The target is recombination-associated protein RdgC, from Pseudomonadota.

Target sequence: MWFKNTRAFRLSTPFALSPEALGEKLEQRAFEPCAKSQALSIGWVAPLGDGSEALAHGAGGRLLIKLKREEKLLPSTVVREQLEEKVAVIESAQARKVYRKERLTLKDEIVQDCLPRAFSRSSAVYAYIDTRTNWVFVDAASAARAEELLNLLRECIGTFPVILPQVNNAPSATMTGWLAHHNLPDDFALGEECELRELGEEGGVVRCRGVDLLSEEVETHLNAGKQVARLALFWDERVKLVLAEDLCLRRLKFSEELMKENEEIPEADNAARLDADFALMSDAVSELQDRVIAIFGGEAE

Starting minibinder sequence: SAEQREIDWMMAQYQVLYQAFYKFDDSDDDDEAEDLREITALFARFVEWVMEGRGSIEEKRELFEEIARRVREFVRKNQ

In silico complex, binder last:
């Protein structure tokens, strides 16, 4: 697999569980499909797919895990329409009004009747723990999605002390300086996309795409006091990304040269391909994260 | 029936589209939150129409094609 986004979290203490021990802990919340009365289920699944039963995969000092989410799709309009129909039958048949408390009871009954027949949808999120660098990476654009995974992990293993990375130099100010002073670190190349924000909670936003980020047009926005919130970069000729001011690595694209190293693995051997891709991807992502921290002056104490 | 088989196919495609959408779902970004809300509303409307038997098969197909177009555009913008 190749992560599309990363949200990184710093481990406060070294992670002590082996892949096998972690997998045993994750069994407490192994994924189960939604029960008849259950609208949402989350749980751990094998990260290497159906060809593997292990809930945690170890490779190169990194532990790969995968969270599955299943939702029953029951639109509020369907429930509301059935409720109003049921209320109308009762009010007519019994010559009385149905008030809020009874409406809530009827609604709950309608939901219970519908859930077994409801269409479901599923989604999954990968994460890995890098025990060599003490980073945790979650493949999610949403902070809420990343926290959902971390909370379920804590439920299984107890203490999982992570914090958001803090850096000595403010990311937005640093990225603004790179455009203003043309001093981007030499292992990064500028992309053609950025997001500029005015200071303040209700400040304006400018999004540039497919433009020269060192142009006078962009410089005019910087001179007006806008700061860089997101910046498209190409790192070390290996990874394209959009670096966000919250340190999220967005829209990761790995070079074709890197990705082709595994193309000789048969597609029928999906677990072996996923494992080989994970090794290449996690090497790049873990190295990139350390580099991102360094270009912002290192971690704050 | 042929109609039911087409609905089943659209629901299978919905699962593929939803997984792609989910990878880029970010409610913390104001512009992306609006796109996400609009696409989510279209998904909910399609499911509502399927569950209630609302509209012809042609109308359901048109709604699903709109969802597919919106999701592909969203994913393309975020790749």

Every structure and binding outcome here is computed rather than measured.

Problem. Predict the consequence of the binder replacement M51F for target engagement.

Solution. Engagement is predicted to be far weaker. M51, on binder helix 2, rests against target L74. With phenylalanine there, this mutant has no reliable pose, so contacts cannot explain the loss. The starting design remains the incumbent, the best so far and the basis of the next mutant.

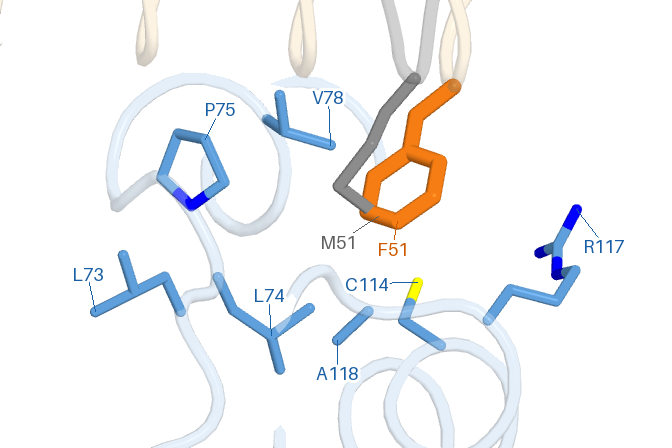
M51F, with the old side chain gray, the new one orange and target residues, including L74, V78 and R117, blue. Only one of the repeated predictions is pictured each time, with dashes for its possible hydrogen bonds; only those that persist from model to model count as bonds in the text.

Problem. Evaluate the effect of F24I/D26I/F43Y on affinity for the target.

Solution. Predicted affinity decreases sharply. In the incumbent, binder F24 touches target K4, binder D26 forms a salt bridge with target R250, and binder F43 has no lasting contact. Losing the charge pair may matter, but the mutant cannot be placed reliably and no replacement is isolated.

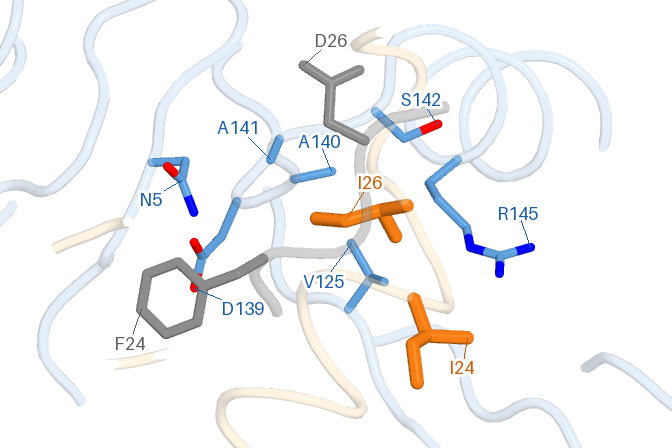
D26I and F24I laid onto the earlier pose, near target N5, A141 and R145.

Problem. What happens to affinity when D30P is introduced into the binder?

Solution. Modelled affinity rises greatly, and D30P is carried forward. The aspartate has no steady partner, and proline only grazes target R207. Elsewhere, binder Q15 gains packing against target F119, and binder Q19 takes over its hydrogen bond to the target S122 backbone. Proline restricts the backbone, so it may help indirectly by steadying the start of helix 2.

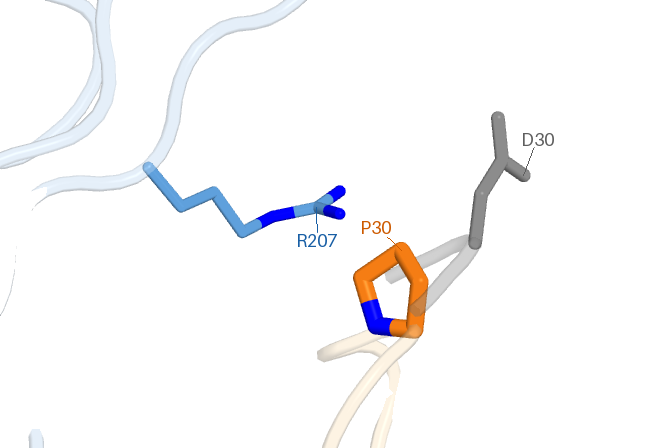
D30P beside target R207.

Problem. Predict how V47L affects target engagement.

Solution. Much weaker engagement is expected. V47, on binder helix 2, sits against target P75. Leucine is also hydrophobic, though longer and differently branched, yet the mutant finds no dependable pose. The contacts leave the cause open.

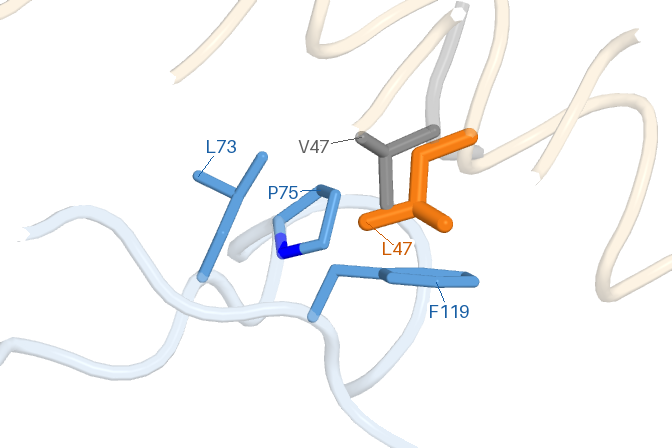
V47L near target L73, P75 and F119.

Problem. Evaluate the effect of Y14F/Y22I/D26L/N78W on affinity.

Solution. Computed affinity decreases steeply, with no trustworthy pose. The replacements remove groups that let binder Y14 hydrogen-bond to target R121 and binder D26 pair with target R145. They also alter binder Y22, against target S123 and A124, and binder N78, against target R251. Lost polar contacts are a plausible cause, but the four effects cannot be separated.

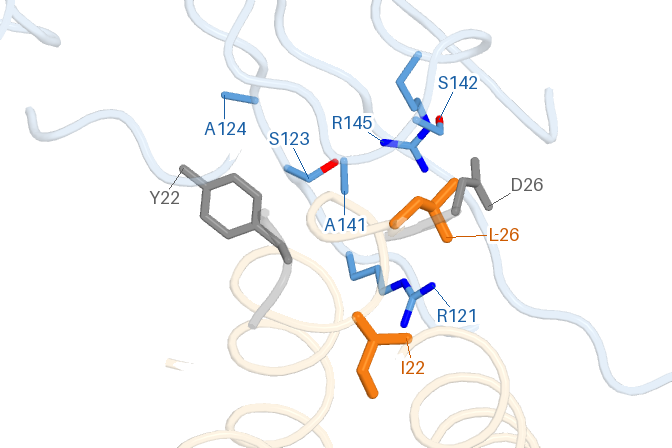
D26L and Y22I laid onto the earlier pose, near target S123, A124 and R145.

Problem. What happens to affinity when Q19H/F24Q/P30W/N78E is introduced?

Solution. Predicted affinity falls a long way. In the incumbent, binder Q19 hydrogen-bonds to the target S122 backbone, and binder F24 and N78 both touch target R251. The mutant's placement is uncertain. Giving up the helpful proline may contribute, though three other replacements accompany it.

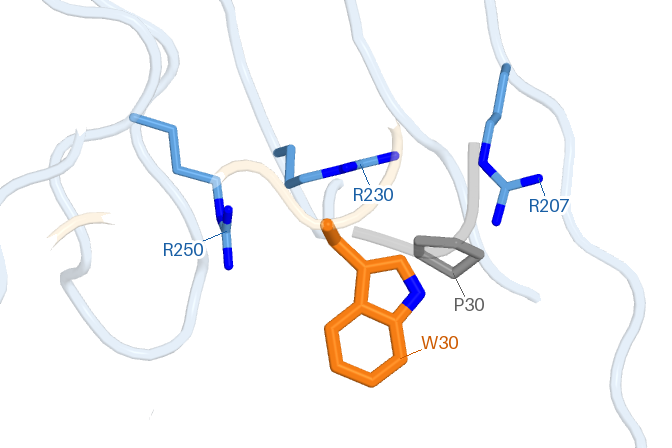
P30W laid onto the earlier pose, near target R207, R230 and R250.

Problem. Predict the consequence of Y22G/V47L/M51F for engagement.

Solution. Weaker engagement is predicted, and the pose shifts. Glycine gives up the tyrosine's packing against target S123 and A124. Binder L47 reaches target L73 and F119 as well as P75, while binder F51 keeps target V78 and R117 but loses L74. V47L and M51F each left no reliable pose alone, so their effects seem to depend on the surrounding sequence.

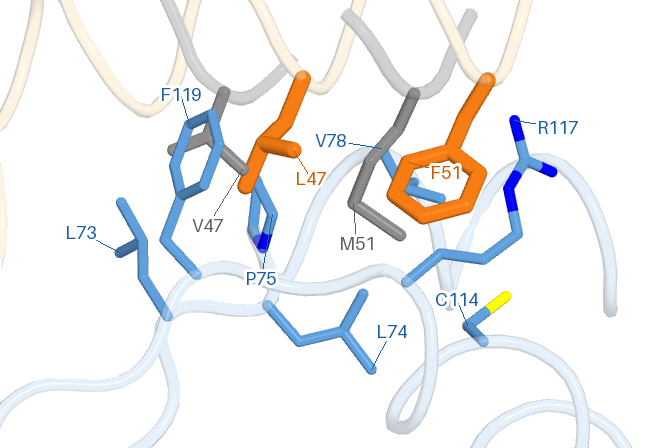
M51F and V47L among target L73, P75, V78, R117 and F119.

Problem. Evaluate the effect of K23W/F43W/E48M on affinity.

Solution. Modelled affinity decreases greatly. Replacing binder K23 removes a salt bridge to target D139 and a hydrogen bond to the target W2 backbone. Binder W43 keeps target L73 but loses F119, and binder M48 keeps target V78 but loses P75 and the hydrogen bond to T77. The added hydrophobic surface apparently does not repay these losses.

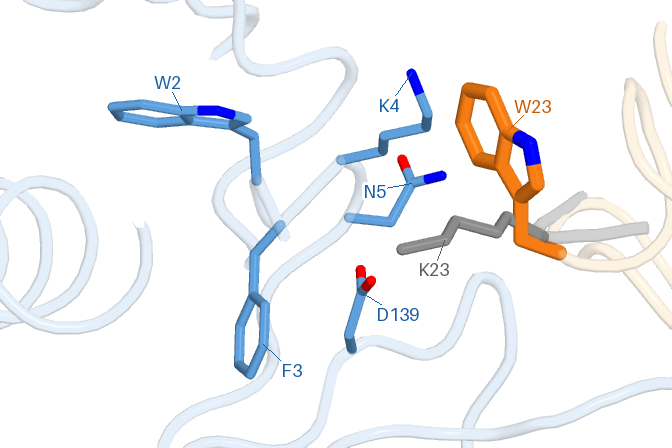
K23W near target W2, K4 and D139.

Problem. What happens to affinity with Y18H/D28I/E32L/K77E?

Solution. Computed affinity falls sharply, and no pose is convincing. In the incumbent, binder Y18 lies along target R121, S122 and S123, binder D28 pairs with target R7, and binder E32 with target R250 and R251. K77E might relieve repulsion from target R209, but removing two acids and shrinking the tyrosine plausibly costs more.

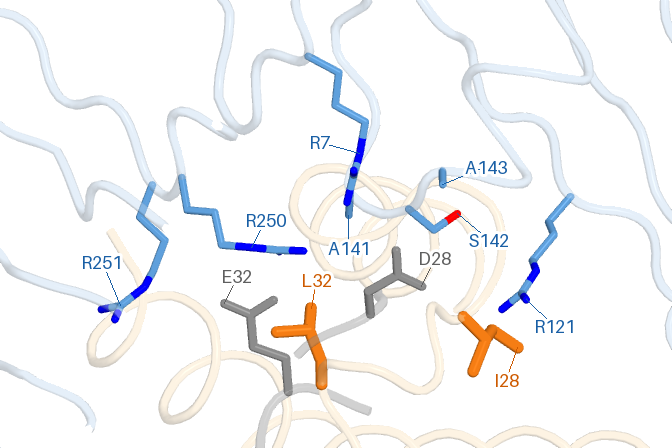
D28I and E32L laid onto the earlier pose, near target R7, R250 and R251.

Problem. Predict the consequence of Y14L/Y22E/E32Q/E52L for engagement.

Solution. Stronger engagement is predicted, and this mutant becomes the incumbent. Binder L14 keeps target F119 without the hydrogen bond to R121, binder E22 bonds to the target S122 backbone, and binder Q32 loses the glutamate's salt bridges. Binder L52 lies against target V78 and E81, ending a like-charge encounter with the latter. The pose shifts, bringing binder Y18 onto target L73, F119 and S120. Reduced repulsion and new packing may both help, but no single replacement can take the credit.

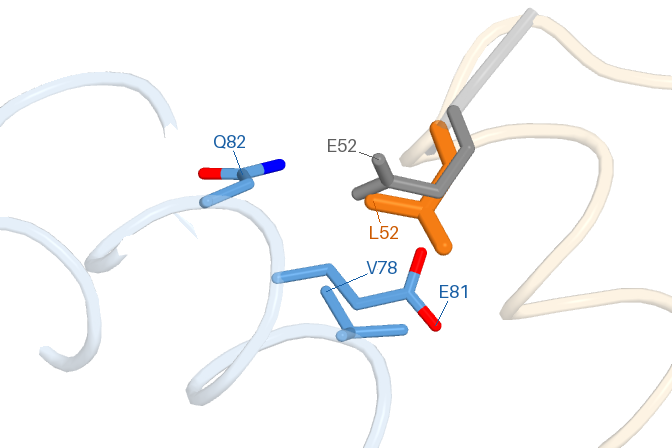
E52L near target V78, E81 and Q82, with the old binder laid onto the new pose.

Problem. Evaluate the effect of V47L on the affinity of this incumbent.

Solution. There is no discernible effect on predicted affinity, so valine stays. Leucine keeps target P75 and F119 and adds A118, without evident benefit. The same replacement was very costly earlier, which suggests that the shifted pose accommodates it more easily.

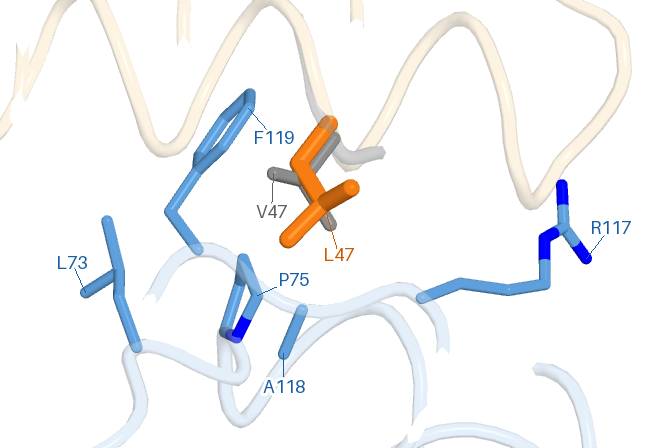
V47L beside target P75, A118 and F119.

Problem. What happens to affinity when E22Y/D28Y/A44L/F46V is introduced?

Solution. Modelled affinity falls heavily. Binder Y28 cannot make the aspartate's salt bridges to target R230 and R250, and binder Y22 loses the bond to the target S122 backbone. Binder L44 and V46 add packing against target P75 and F119, respectively, but this seems too little to offset the polar losses.

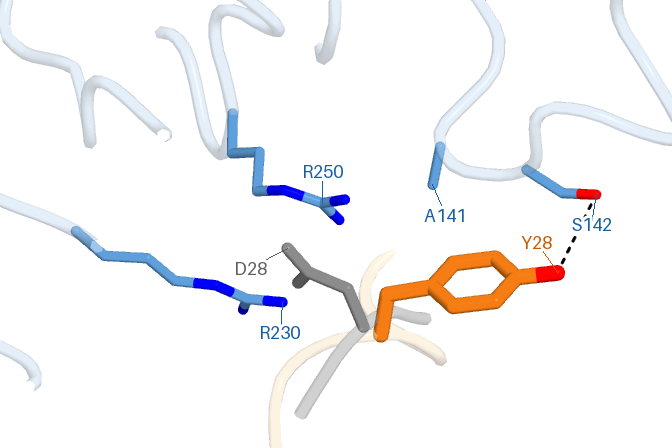
D28Y near target A141, R230 and R250.

Problem. Predict how Q15D/Y18D/E22D/D25W affects engagement.

Solution. Far weaker engagement is expected. The short aspartates at binder positions 15 and 22 lose hydrogen bonds to the backbone of target S120 and S122. Binder D18 gains a salt bridge to target R121 but leaves L73 and S120, while binder W25 forfeits salt bridges to target R121 and R145. Helix 1 appears to need reach and shape, which extra negative charge cannot supply.

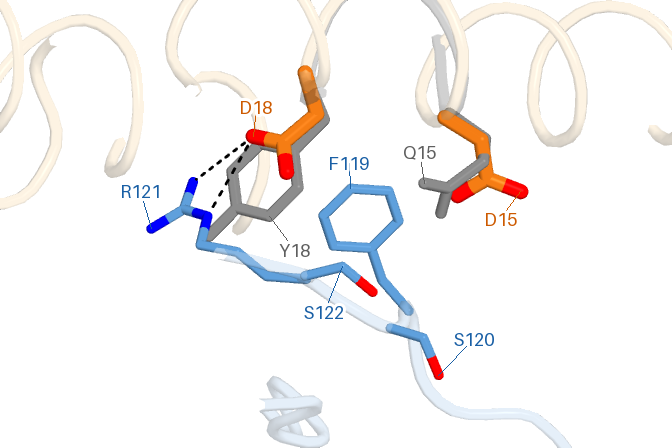
Y18D and Q15D along target F119 to S122, with the old binder laid onto the new pose.

Problem. Evaluate the effect of Q15T/D29E/T40M/V47F on affinity.

Solution. Computed affinity is about the same, and the incumbent stays. Binder F47 extends the valine's contacts to target V78, R117 and A118. However, binder T15 loses the bond to the target S120 backbone, binder E29 lacks the salt bridge to target R209, and binder M40 only brushes target L73. Gains and losses may cancel.

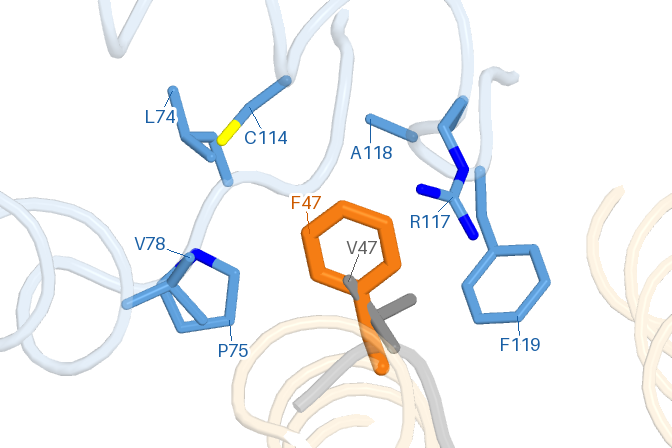
V47F among target P75, V78, R117, A118 and F119.

Problem. What happens to affinity when M11L is introduced?

Solution. Predicted affinity falls. Both side chains touch target F119 from helix 1, but binder E22 loses its contact with target R121 and its bond to S122, and binder E48 leaves target P75. Branched leucine may seat the helix differently from flexible methionine.

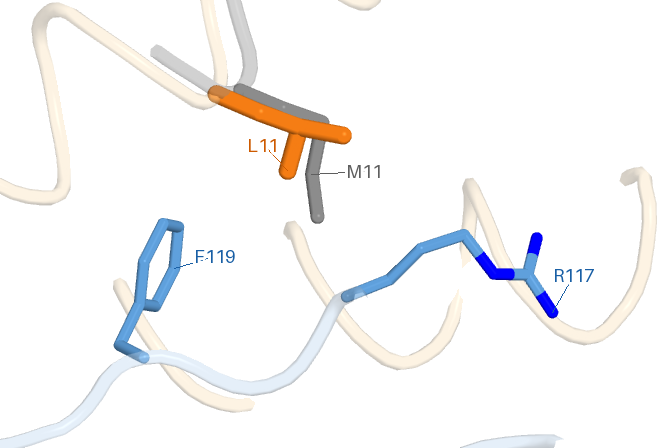
M11L beside target R117 and F119.

Problem. Predict the consequence of F21L/E22G/M51F for engagement.

Solution. Stronger engagement is predicted, and all three replacements are kept. Binder L21 still meets target R121, while binder G22 gives up the bond to target S122. Binder F51 retains the methionine's contacts with target L74, V78, C114 and R117. Binder Q19 and D25 gain packing against target R121, and binder T40 hydrogen-bonds to it, although D25 loses other partners. Smaller side chains may let helix 1 settle around this arginine, but no replacement's contribution is isolated.

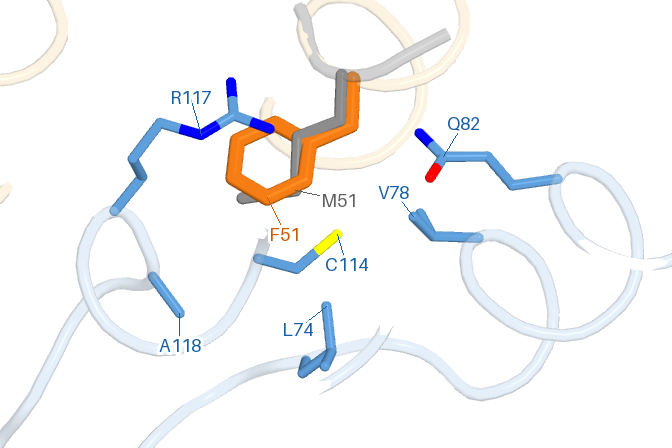
M51F among target L74, V78, C114 and R117.

Problem. Evaluate the effect of L14Y/Q19N/E48D/R54A on affinity.

Solution. Modelled affinity decreases greatly. Binder Y14 still touches target F119, but binder N19 scarcely reaches target R121, binder D48 loses target P75 and V78, and binder A54 cannot pair with target E81. Shortening three contacting side chains is a likely explanation.

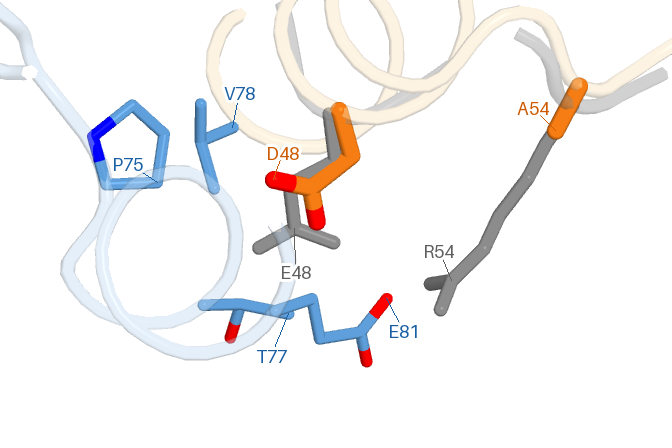
E48D and R54A near target P75, T77, V78 and E81.

The best design overall carries Y14L/F21L/Y22G/D30P/E32Q/M51F/E52L and is predicted to bind far better than the start, with a confidently modelled interface.

Final sequence: SAEQREIDWMMAQLQVLYQALGKFDDSDDPDQAEDLREITALFARFVEWVFLGRGSIEEKRELFEEIARRVREFVRKNQ

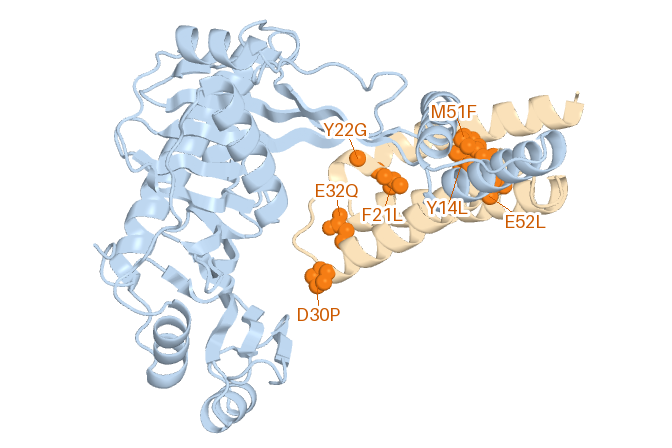
The final complex, with the target pale blue, the binder pale orange and side chains that differ from the start as orange spheres.

The predictions favor a binder that covers target F119 and the nearby L73, L74, P75 and V78 with hydrophobic side chains. Binder M11, L14 and aromatic Y18 do this from helix 1, and F43, A44, V47, F51 and L52 from helix 2. Along target S120 and R121, they favor polar groups with enough reach, supplied by binder Q15, Q19, D25 and T40, alongside leucine at 21 and glycine at 22.

They also favor matched charges and hydrogen bonds around that patch: binder D28 against target R230, R250 and R251, binder D26 against target A141 and S142, and binder R54 against target E81, with an uncharged residue at binder position 52. Binder E48 is long enough to span target P75, T77 and V78. Proline at binder position 30 is the only replacement that improves predicted binding by itself.

The predictions disfavor leucine at binder position 11 and, on the evidence of combined replacements, hydrophobic residues in place of D26 or D28 and shorter side chains at 18 or 48. Larger residues at 47 and 51 depend on context, so each needs judging in the design that will carry it.